# Shaping a nanobody against a DUF1902 protein

The target is a DUF1902 domain-containing protein from the Burkholderia cepacia complex, possibly just one domain of it. Its site combines strands and loops bearing hydrophobic and charged side chains with a positively charged helical stretch.

Target sequence: MGHDRASLVKVTIKREDGMLFAKSADLEGLFVCAATNEQLSKRLMQAIAKLASFTSGVEVRVDPVLEGGATASDRPIDKFIVHYAAA

Starting nanobody: QVQLVETGGGLVQPGGSLRLSCAASGFTFSKSLMGWARQVPGKGLEWVSYIDEDDDPWYQDSVKGRFTISRDNAKSTVYLQMNSLKPEDTAVYYCATMQLDPSTKEPKLSWGQGTQVTVSS

Computed backbone of the complex, before any changes:
Amino acid sequence: MGHDRASLVKVTIKREDGMLFAKSADLEGLFVCAATNEQLSKRLMQAIAKLASFTSGVEVRVDPVLEGGATASDRPIDKFIVHYAAA
Amino acid sequence: QVQLVETGGGLVQPGGSLRLSCAASGFTFSKSLMGWARQVPGKGLEWVSYIDEDDDPWYQDSVKGRFTISRDNAKSTVYLQMNSLKPEDTAVYYCATMQLDPSTKEPKLSWGQGTQVTVSS
Repeated sequence: MGHDRASLVKVTIKREDGMLFAKSADLEGLFVCAATNEQLSKRLMQAIAKLASFTSGVEVRVDPVLEGGATASDRPIDKFIVHYAAA
Repeated sequence: QVQLVETGGGLVQPGGSLRLSCAASGFTFSKSLMGWARQVPGKGLEWVSYIDEDDDPWYQDSVKGRFTISRDNAKSTVYLQMNSLKPEDTAVYYCATMQLDPSTKEPKLSWGQGTQVTVSS
């Protein structure tokens, strides 16, 4: 069996009527909404972990990609690293 | 067709309570995020609370501890219990749900007509 794997999940985020909507071409079926950037990041990490774990059959850990010292409150996080546990 | 009908608004004194109800039809209620937004004069639309299909709620900071969202899947109804009401809670409250448009695959918010809540002495 190989080494621990990681993959990048990029999300597309749009705002409509005060709500943020996120989906991803990298992870089929991912669809999340939230009212704030912080809530969106939290719900995205939970949903990515759930969906990636279900699809792969192993536990996963999800970390946000934080660029340029920005915080989730300033802008929505749109990139996540998924770490898959070894089988 | 999605339909959302709010009831339970009215006039109440500061410190009072109201319970809003939103009867839903035209979609699979038990698999949908349900929420409440309000239109406060001079401030635009703001989200107050929502609850997902796993009964996991979110509240904006100004209502935490005072408002409780809940859902009853058997009645396709979402509720907002509003306690310790303040004049700044005065607004039109709208029920909302999020759907993916089956033909375009784009997100779509569906809204009720709103119910007025007025908190005044």

Numbering is sequential along each chain, not by an antibody scheme. No experiments stand behind these structures or binding outcomes; all are predictions. Each candidate is built on and compared with the baseline, the best design so far.

## CDR2 and its neighbours

Binder Asp52 forms a salt bridge with target Arg43. In the model, does changing aspartate 52 to threonine tighten or loosen the complex?

Result: It loosens the modelled complex. No reliable pose emerges, but neutral threonine presumably gives up a useful charge pairing.

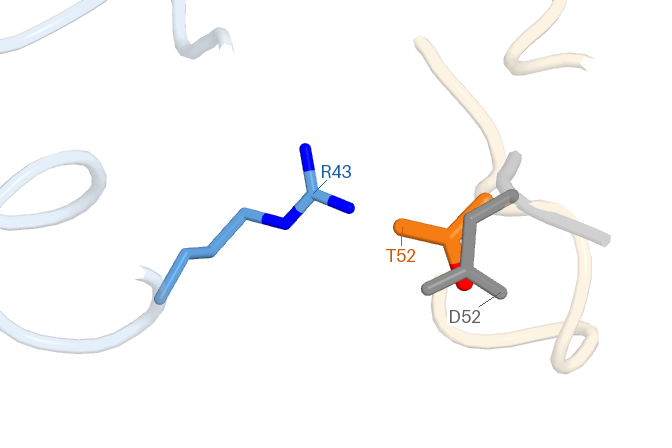
Aspartate 52 to threonine beside target Arg43, with the old side chain gray, the new one orange and the target's residue blue. Only one of the repeated predictions is pictured each time, with dashes for its possible hydrogen bonds; the text follows the consensus of the predictions, so the two can differ.

Binder Ser32, in CDR1, has no consistent contact with the target. Is binding predicted to improve with serine 32 to asparagine?

Result: No, it is predicted to stay about the same, and serine is kept. Asparagine finds no lasting partner either, which probably explains the indifference.

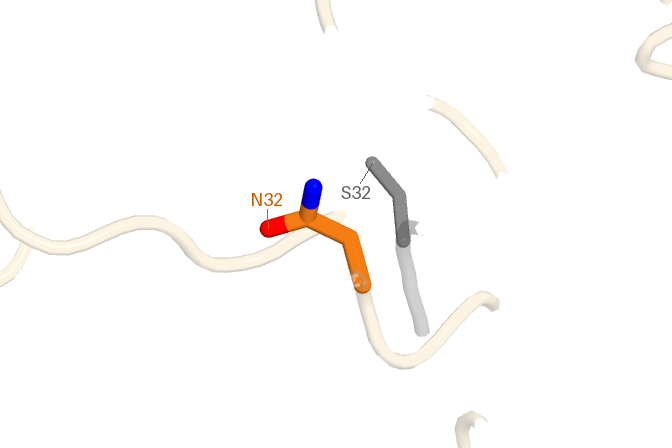
Serine 32 to asparagine, with no target residue near enough to draw.

Binder Tyr50 rests against target Met19, Ala34 and Ala35, and hydrogen-bonds to Gln39 and the Ala35 backbone. Which is predicted to bind more tightly, the tyrosine 50 to phenylalanine candidate or the baseline?

Result: The baseline, by a wide predicted margin. The candidate cannot be placed with confidence. Phenylalanine lacks only the hydroxyl, suggesting that this group's hydrogen bonding anchors the binder.

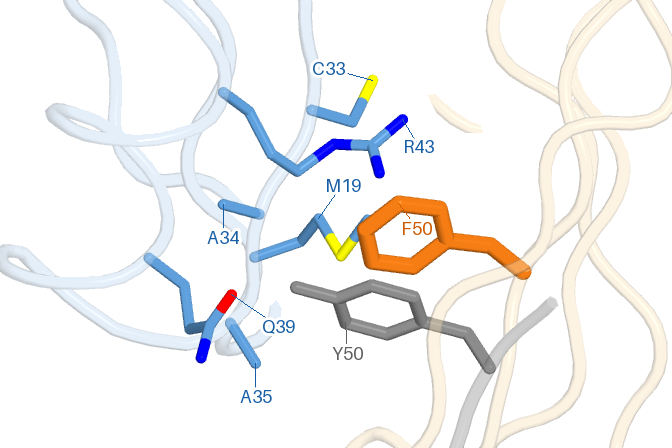
Tyrosine 50 to phenylalanine among target Met19, Ala34, Ala35 and Gln39.

Alongside binder Tyr50 and Asp52, Trp58 lies against target Ala35 and Gln39, and Pro107 against target Phe21 and Phe31. Do tyrosine 50 to asparagine, aspartate 52 to methionine, tryptophan 58 to phenylalanine and proline 107 to leucine together tighten or loosen the modelled complex?

Result: They loosen it greatly in the model, leaving the pose uncertain. Losing Tyr50 and Asp52 plausibly contributes, though the blame cannot be divided.

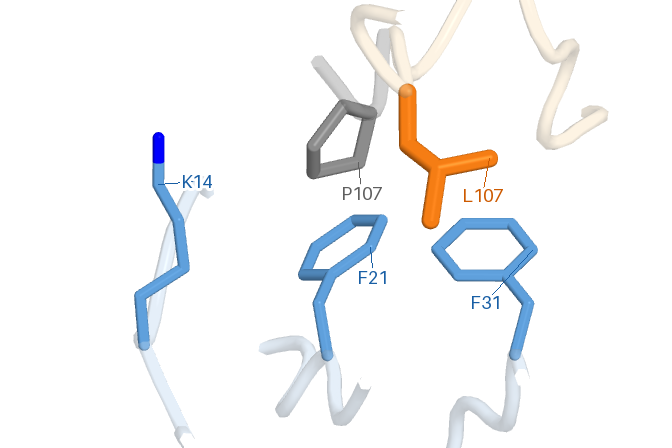
Proline 107 to leucine, laid onto the earlier design's pose, near target Lys14, Phe21 and Phe31.

## The loops facing the target's strands

Binder Lys105, in CDR3, makes a backbone hydrogen bond with target Lys23. Is binding expected to improve with lysine 105 to tryptophan?

Result: Yes, predicted binding improves, and this candidate becomes the baseline. Tryptophan only grazes target Lys23, so the contacts do not explain the gain.

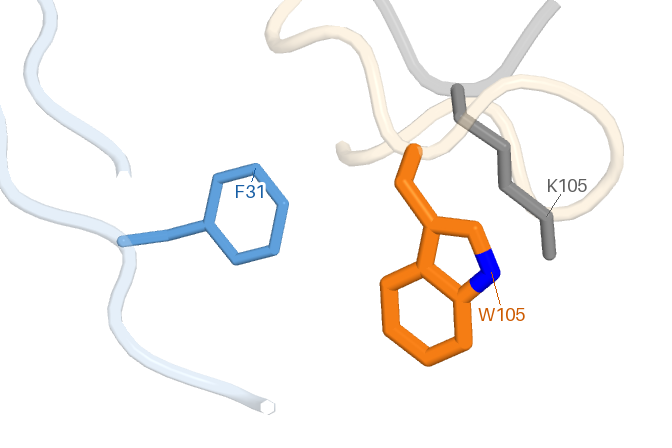
Lysine 105 to tryptophan, shown with target Phe31.

Binder Leu33 sits against target Cys33. Between the leucine 33 to isoleucine candidate and the baseline, which binds more tightly in the model?

Result: The baseline is predicted to. Isoleucine still meets target Cys33, and binder Met98 and Leu109 gain packing, but binder Asp56 loses a salt bridge to target Lys42. Branching nearer the backbone may shift how the binder sits.

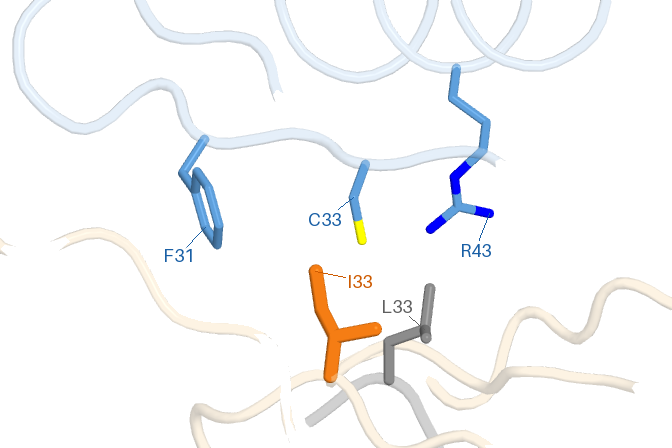
Leucine 33 to isoleucine near target Phe31, Cys33 and Arg43.

In the baseline, binder Leu33 meets target Cys33, Trp105 brushes target Lys23, Pro107 touches target Lys14, Phe21 and Phe31, and Leu109 touches target Phe21. Do leucine 33 to isoleucine, tryptophan 105 to lysine, proline 107 to phenylalanine and leucine 109 to methionine tighten or loosen the computed complex?

Result: They tighten the computed complex, and all four carry forward. Binder Phe107 adds target Ala22 and Lys23 to proline's contacts, Met109 adds target Met19, and Ile33 adds target Phe31. The restored Lys105 regains its backbone bond and forms a salt bridge with target Glu28.

Elsewhere, binder Asp56 switches from target Lys42 to Arg43, which also bonds with binder Pro57, while binder Glu106 loses its bridge to target Lys14. Fuller coverage of the strands may explain the gain, but this candidate isolates no single substitution.

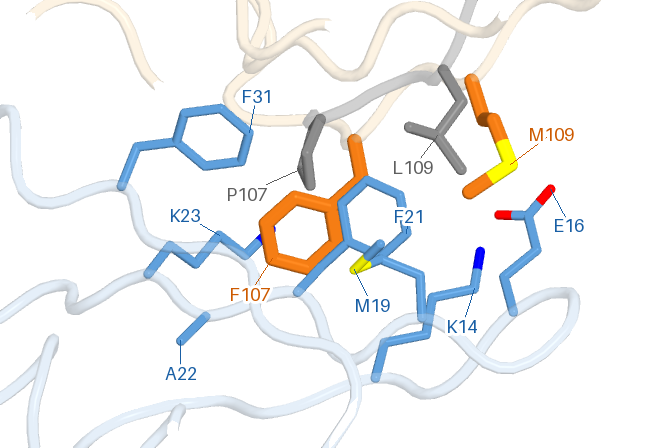
Proline 107 to phenylalanine and leucine 109 to methionine, with target Lys14, Met19, Phe21, Lys23 and Phe31.

Binder Ile33 now touches target Phe31 and Cys33, and Gln99 skims target Phe31. Tyr50 still holds target Met19, Ala34 and Ala35, and Asp52 pairs with target Arg43. Does predicted binding improve with isoleucine 33 to phenylalanine, tyrosine 50 to phenylalanine, aspartate 52 to proline and glutamine 99 to leucine?

Result: No, it is predicted to be far worse, with no dependable pose. The substitution at 50 is very damaging alone and could suffice, though the others may contribute.

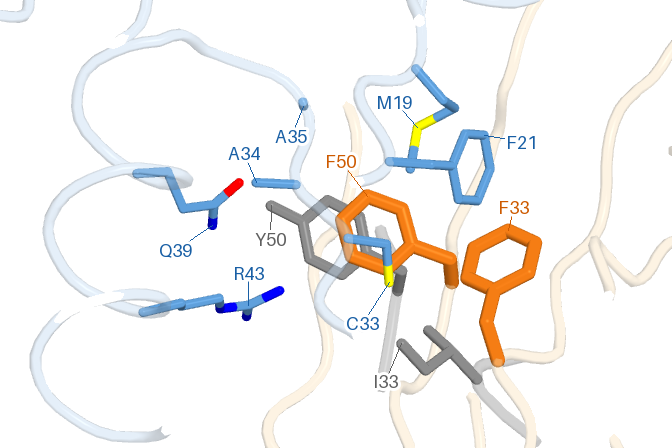
Tyrosine 50 and isoleucine 33, each changed to phenylalanine, near target Met19, Cys33, Ala35 and Gln39.

Binder Gln99 makes only glancing contact with target Phe31. Which should bind more tightly in the model, the glutamine 99 to arginine candidate or the baseline?

Result: The prediction favors the candidate, which becomes the baseline. Arginine hardly reaches target Phe31 either, but binder Trp111 gains a hydrogen bond to target Asp17. The benefit may be indirect, since arginine's own contacts do not account for it.

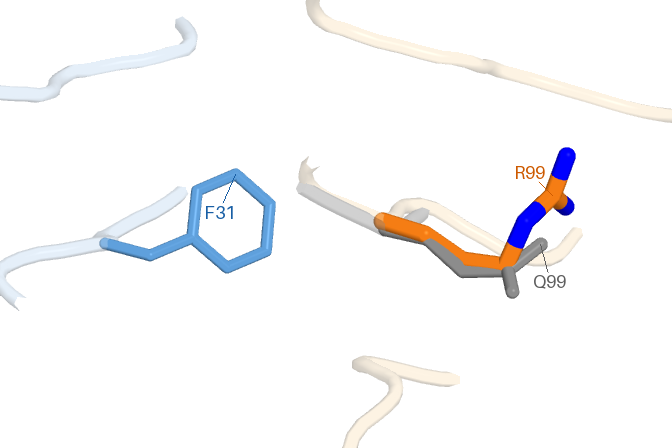
Glutamine 99 to arginine beside target Phe31.

## Around target Phe21, Phe31 and Cys33

Binder Phe107 spans target Lys14, Phe21, Ala22, Lys23 and Phe31. Does changing phenylalanine 107 to proline tighten or loosen the modelled complex?

Result: The modelled complex loosens. Proline reaches only target Phe21 and Phe31. Binder Glu106 gains a salt bridge to target Lys23, but Lys105 loses target Glu28 and Met98 loses target Met19. The phenyl ring probably covers surface that compact proline cannot.

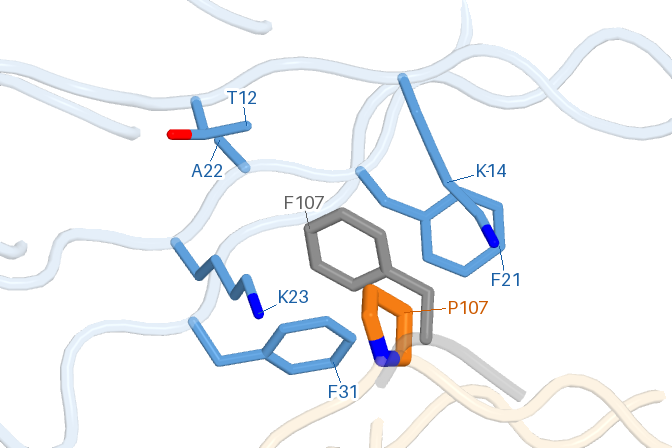
Phenylalanine 107 to proline among target Lys14, Phe21, Ala22, Lys23 and Phe31.

Binder Ile33 nestles against target Phe31 and Cys33. Is binding predicted to be better with isoleucine 33 to methionine?

Result: No, predicted binding is worse. Methionine keeps target Cys33 but loses Phe31, and target Arg43 trades its bond with binder Pro57 for packing against Tyr50. A flexible, unbranched chain may fill this spot less snugly.

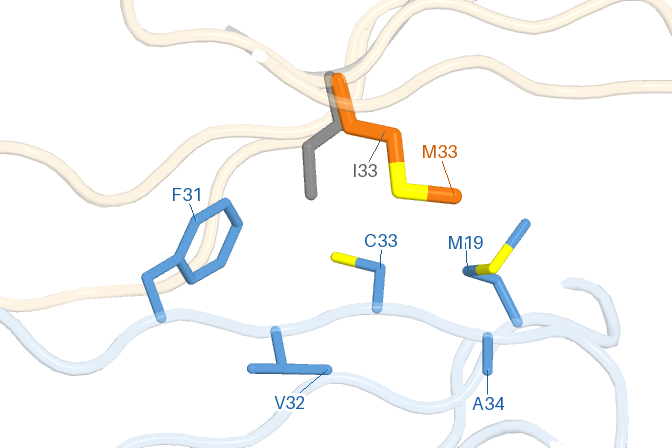
Isoleucine 33 to methionine near target Phe31, Val32 and Cys33.

Changing isoleucine 33 to arginine puts a charge at that same contact with target Phe31 and Cys33. Which is expected to bind more tightly, this candidate or the baseline?

Result: The baseline, according to the prediction. Arginine lies against target Phe31 and hydrogen-bonds to its backbone, but leaves Cys33, while binder Tyr50 picks up target Arg43. The new bond probably fails to repay the cost of placing a charge on a hydrophobic patch.

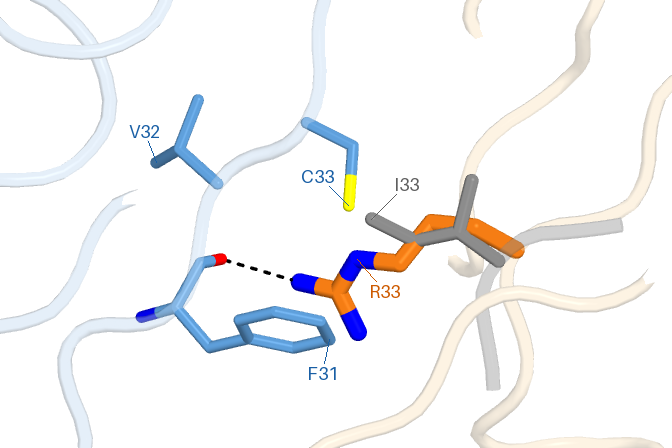
Isoleucine 33 to arginine beside target Phe31, Val32 and Cys33.

Binder Lys31 and Glu53 have no regular target partners, whereas Phe107 covers the patch around target Phe21, and Met109 touches target Asp17, Met19 and Phe21. Do lysine 31 to serine, glutamate 53 to valine, phenylalanine 107 to proline and methionine 109 to isoleucine tighten or loosen the predicted complex?

Result: The predicted complex is much looser. Binder Ser31 and Val53 stay unengaged, Pro107 keeps only target Phe21 and Phe31, and Ile109 loses target Met19. The salt bridges shift as with proline alone. Because this drop is larger, the other substitutions probably add some harm.

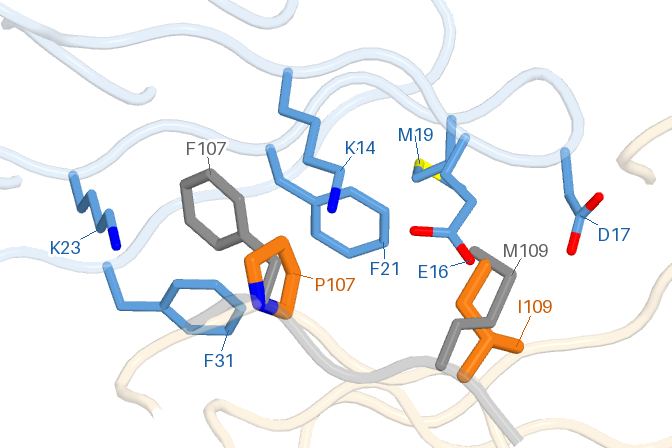
Phenylalanine 107 to proline and methionine 109 to isoleucine, with target Asp17, Met19, Phe21 and Phe31.

Binder Leu100 leans on target Phe31. Does computed binding improve with leucine 100 to phenylalanine?

Result: No, computed binding is far worse. The ring retains target Phe31 and adds Lys23, so the contacts alone leave the loss unexplained. Its bulk may suit the loop poorly.

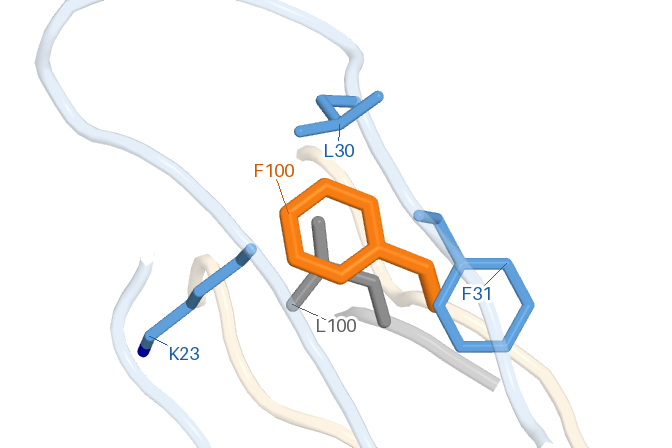
Leucine 100 to phenylalanine near target Lys23, Leu30 and Phe31.

## The helix and the strand face

Binder Pro57 makes a backbone hydrogen bond with Arg43 on the target's helix. Which binds more tightly in the model, the proline 57 to phenylalanine candidate or the baseline?

Result: The baseline has the tighter predicted binding. Phenylalanine scarcely meets target Arg43, and binder Asp56 loses both its backbone bond and its salt bridge there, although binder Tyr50 gains contact. Proline's rigidity probably holds this part of CDR2 in position.

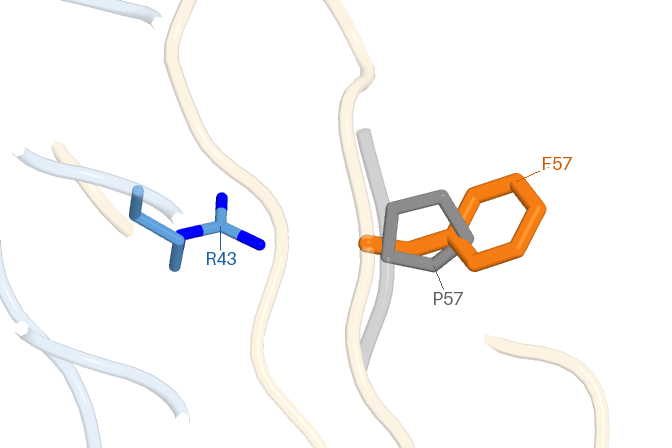
Proline 57 to phenylalanine beside target Arg43.

On the strand face, binder Phe107 contacts target Lys14, Phe21, Ala22, Lys23 and nearby Phe31. Does phenylalanine 107 to tryptophan tighten or loosen the modelled complex?

Result: It loosens the modelled complex greatly. Tryptophan keeps those contacts except target Ala22, but binder Trp111 lets go of target Asp17, and Asp56 loses its bridge to target Arg43. The larger ring may nudge the whole binder out of alignment.

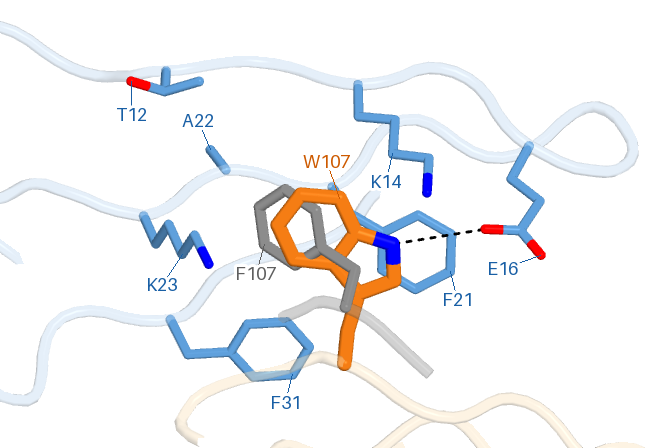
Phenylalanine 107 to tryptophan among target Lys14, Phe21, Ala22, Lys23 and Phe31.

## The whole interface

The best design is the baseline set by glutamine 99 to arginine. It also carries leucine 33 to isoleucine, proline 107 to phenylalanine and leucine 109 to methionine, and is predicted to bind far better than the start, with a confidently modelled interface.

Final nanobody: QVQLVETGGGLVQPGGSLRLSCAASGFTFSKSIMGWARQVPGKGLEWVSYIDEDDDPWYQDSVKGRFTISRDNAKSTVYLQMNSLKPEDTAVYYCATMRLDPSTKEFKMSWGQGTQVTVSS

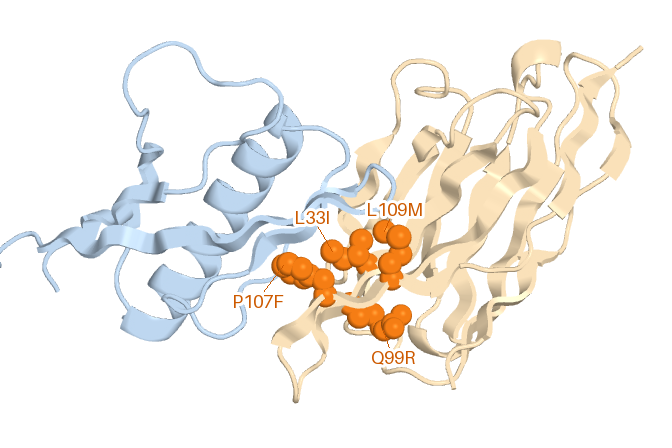
The final complex, with the target pale blue, the binder pale orange and side chains that differ from the start as orange spheres.

Over target Met19, Phe21, Phe31 and Cys33, the predictions favor closely sized hydrophobic side chains: phenylalanine at binder position 107, leucine at 100 and a branched aliphatic residue at 33. Binder Met98 and Met109 complete this packing, and Arg99 is preferred to glutamine at its edge. Ile33 and Met109 are supported only as part of a combination, since isoleucine alone fares worse than leucine.

Toward the helix, the predictions favor binder Tyr50 with its hydroxyl, acidic Asp52 facing target Arg43, and Pro57 beside Asp56. Binder Trp47, Asp54, Trp58, Lys105 and Trp111 supply further modelled contacts. The predictions argue against removing the CDR2 polar anchors, putting methionine or arginine at 33, returning to proline at 107, or enlarging 100 or 107.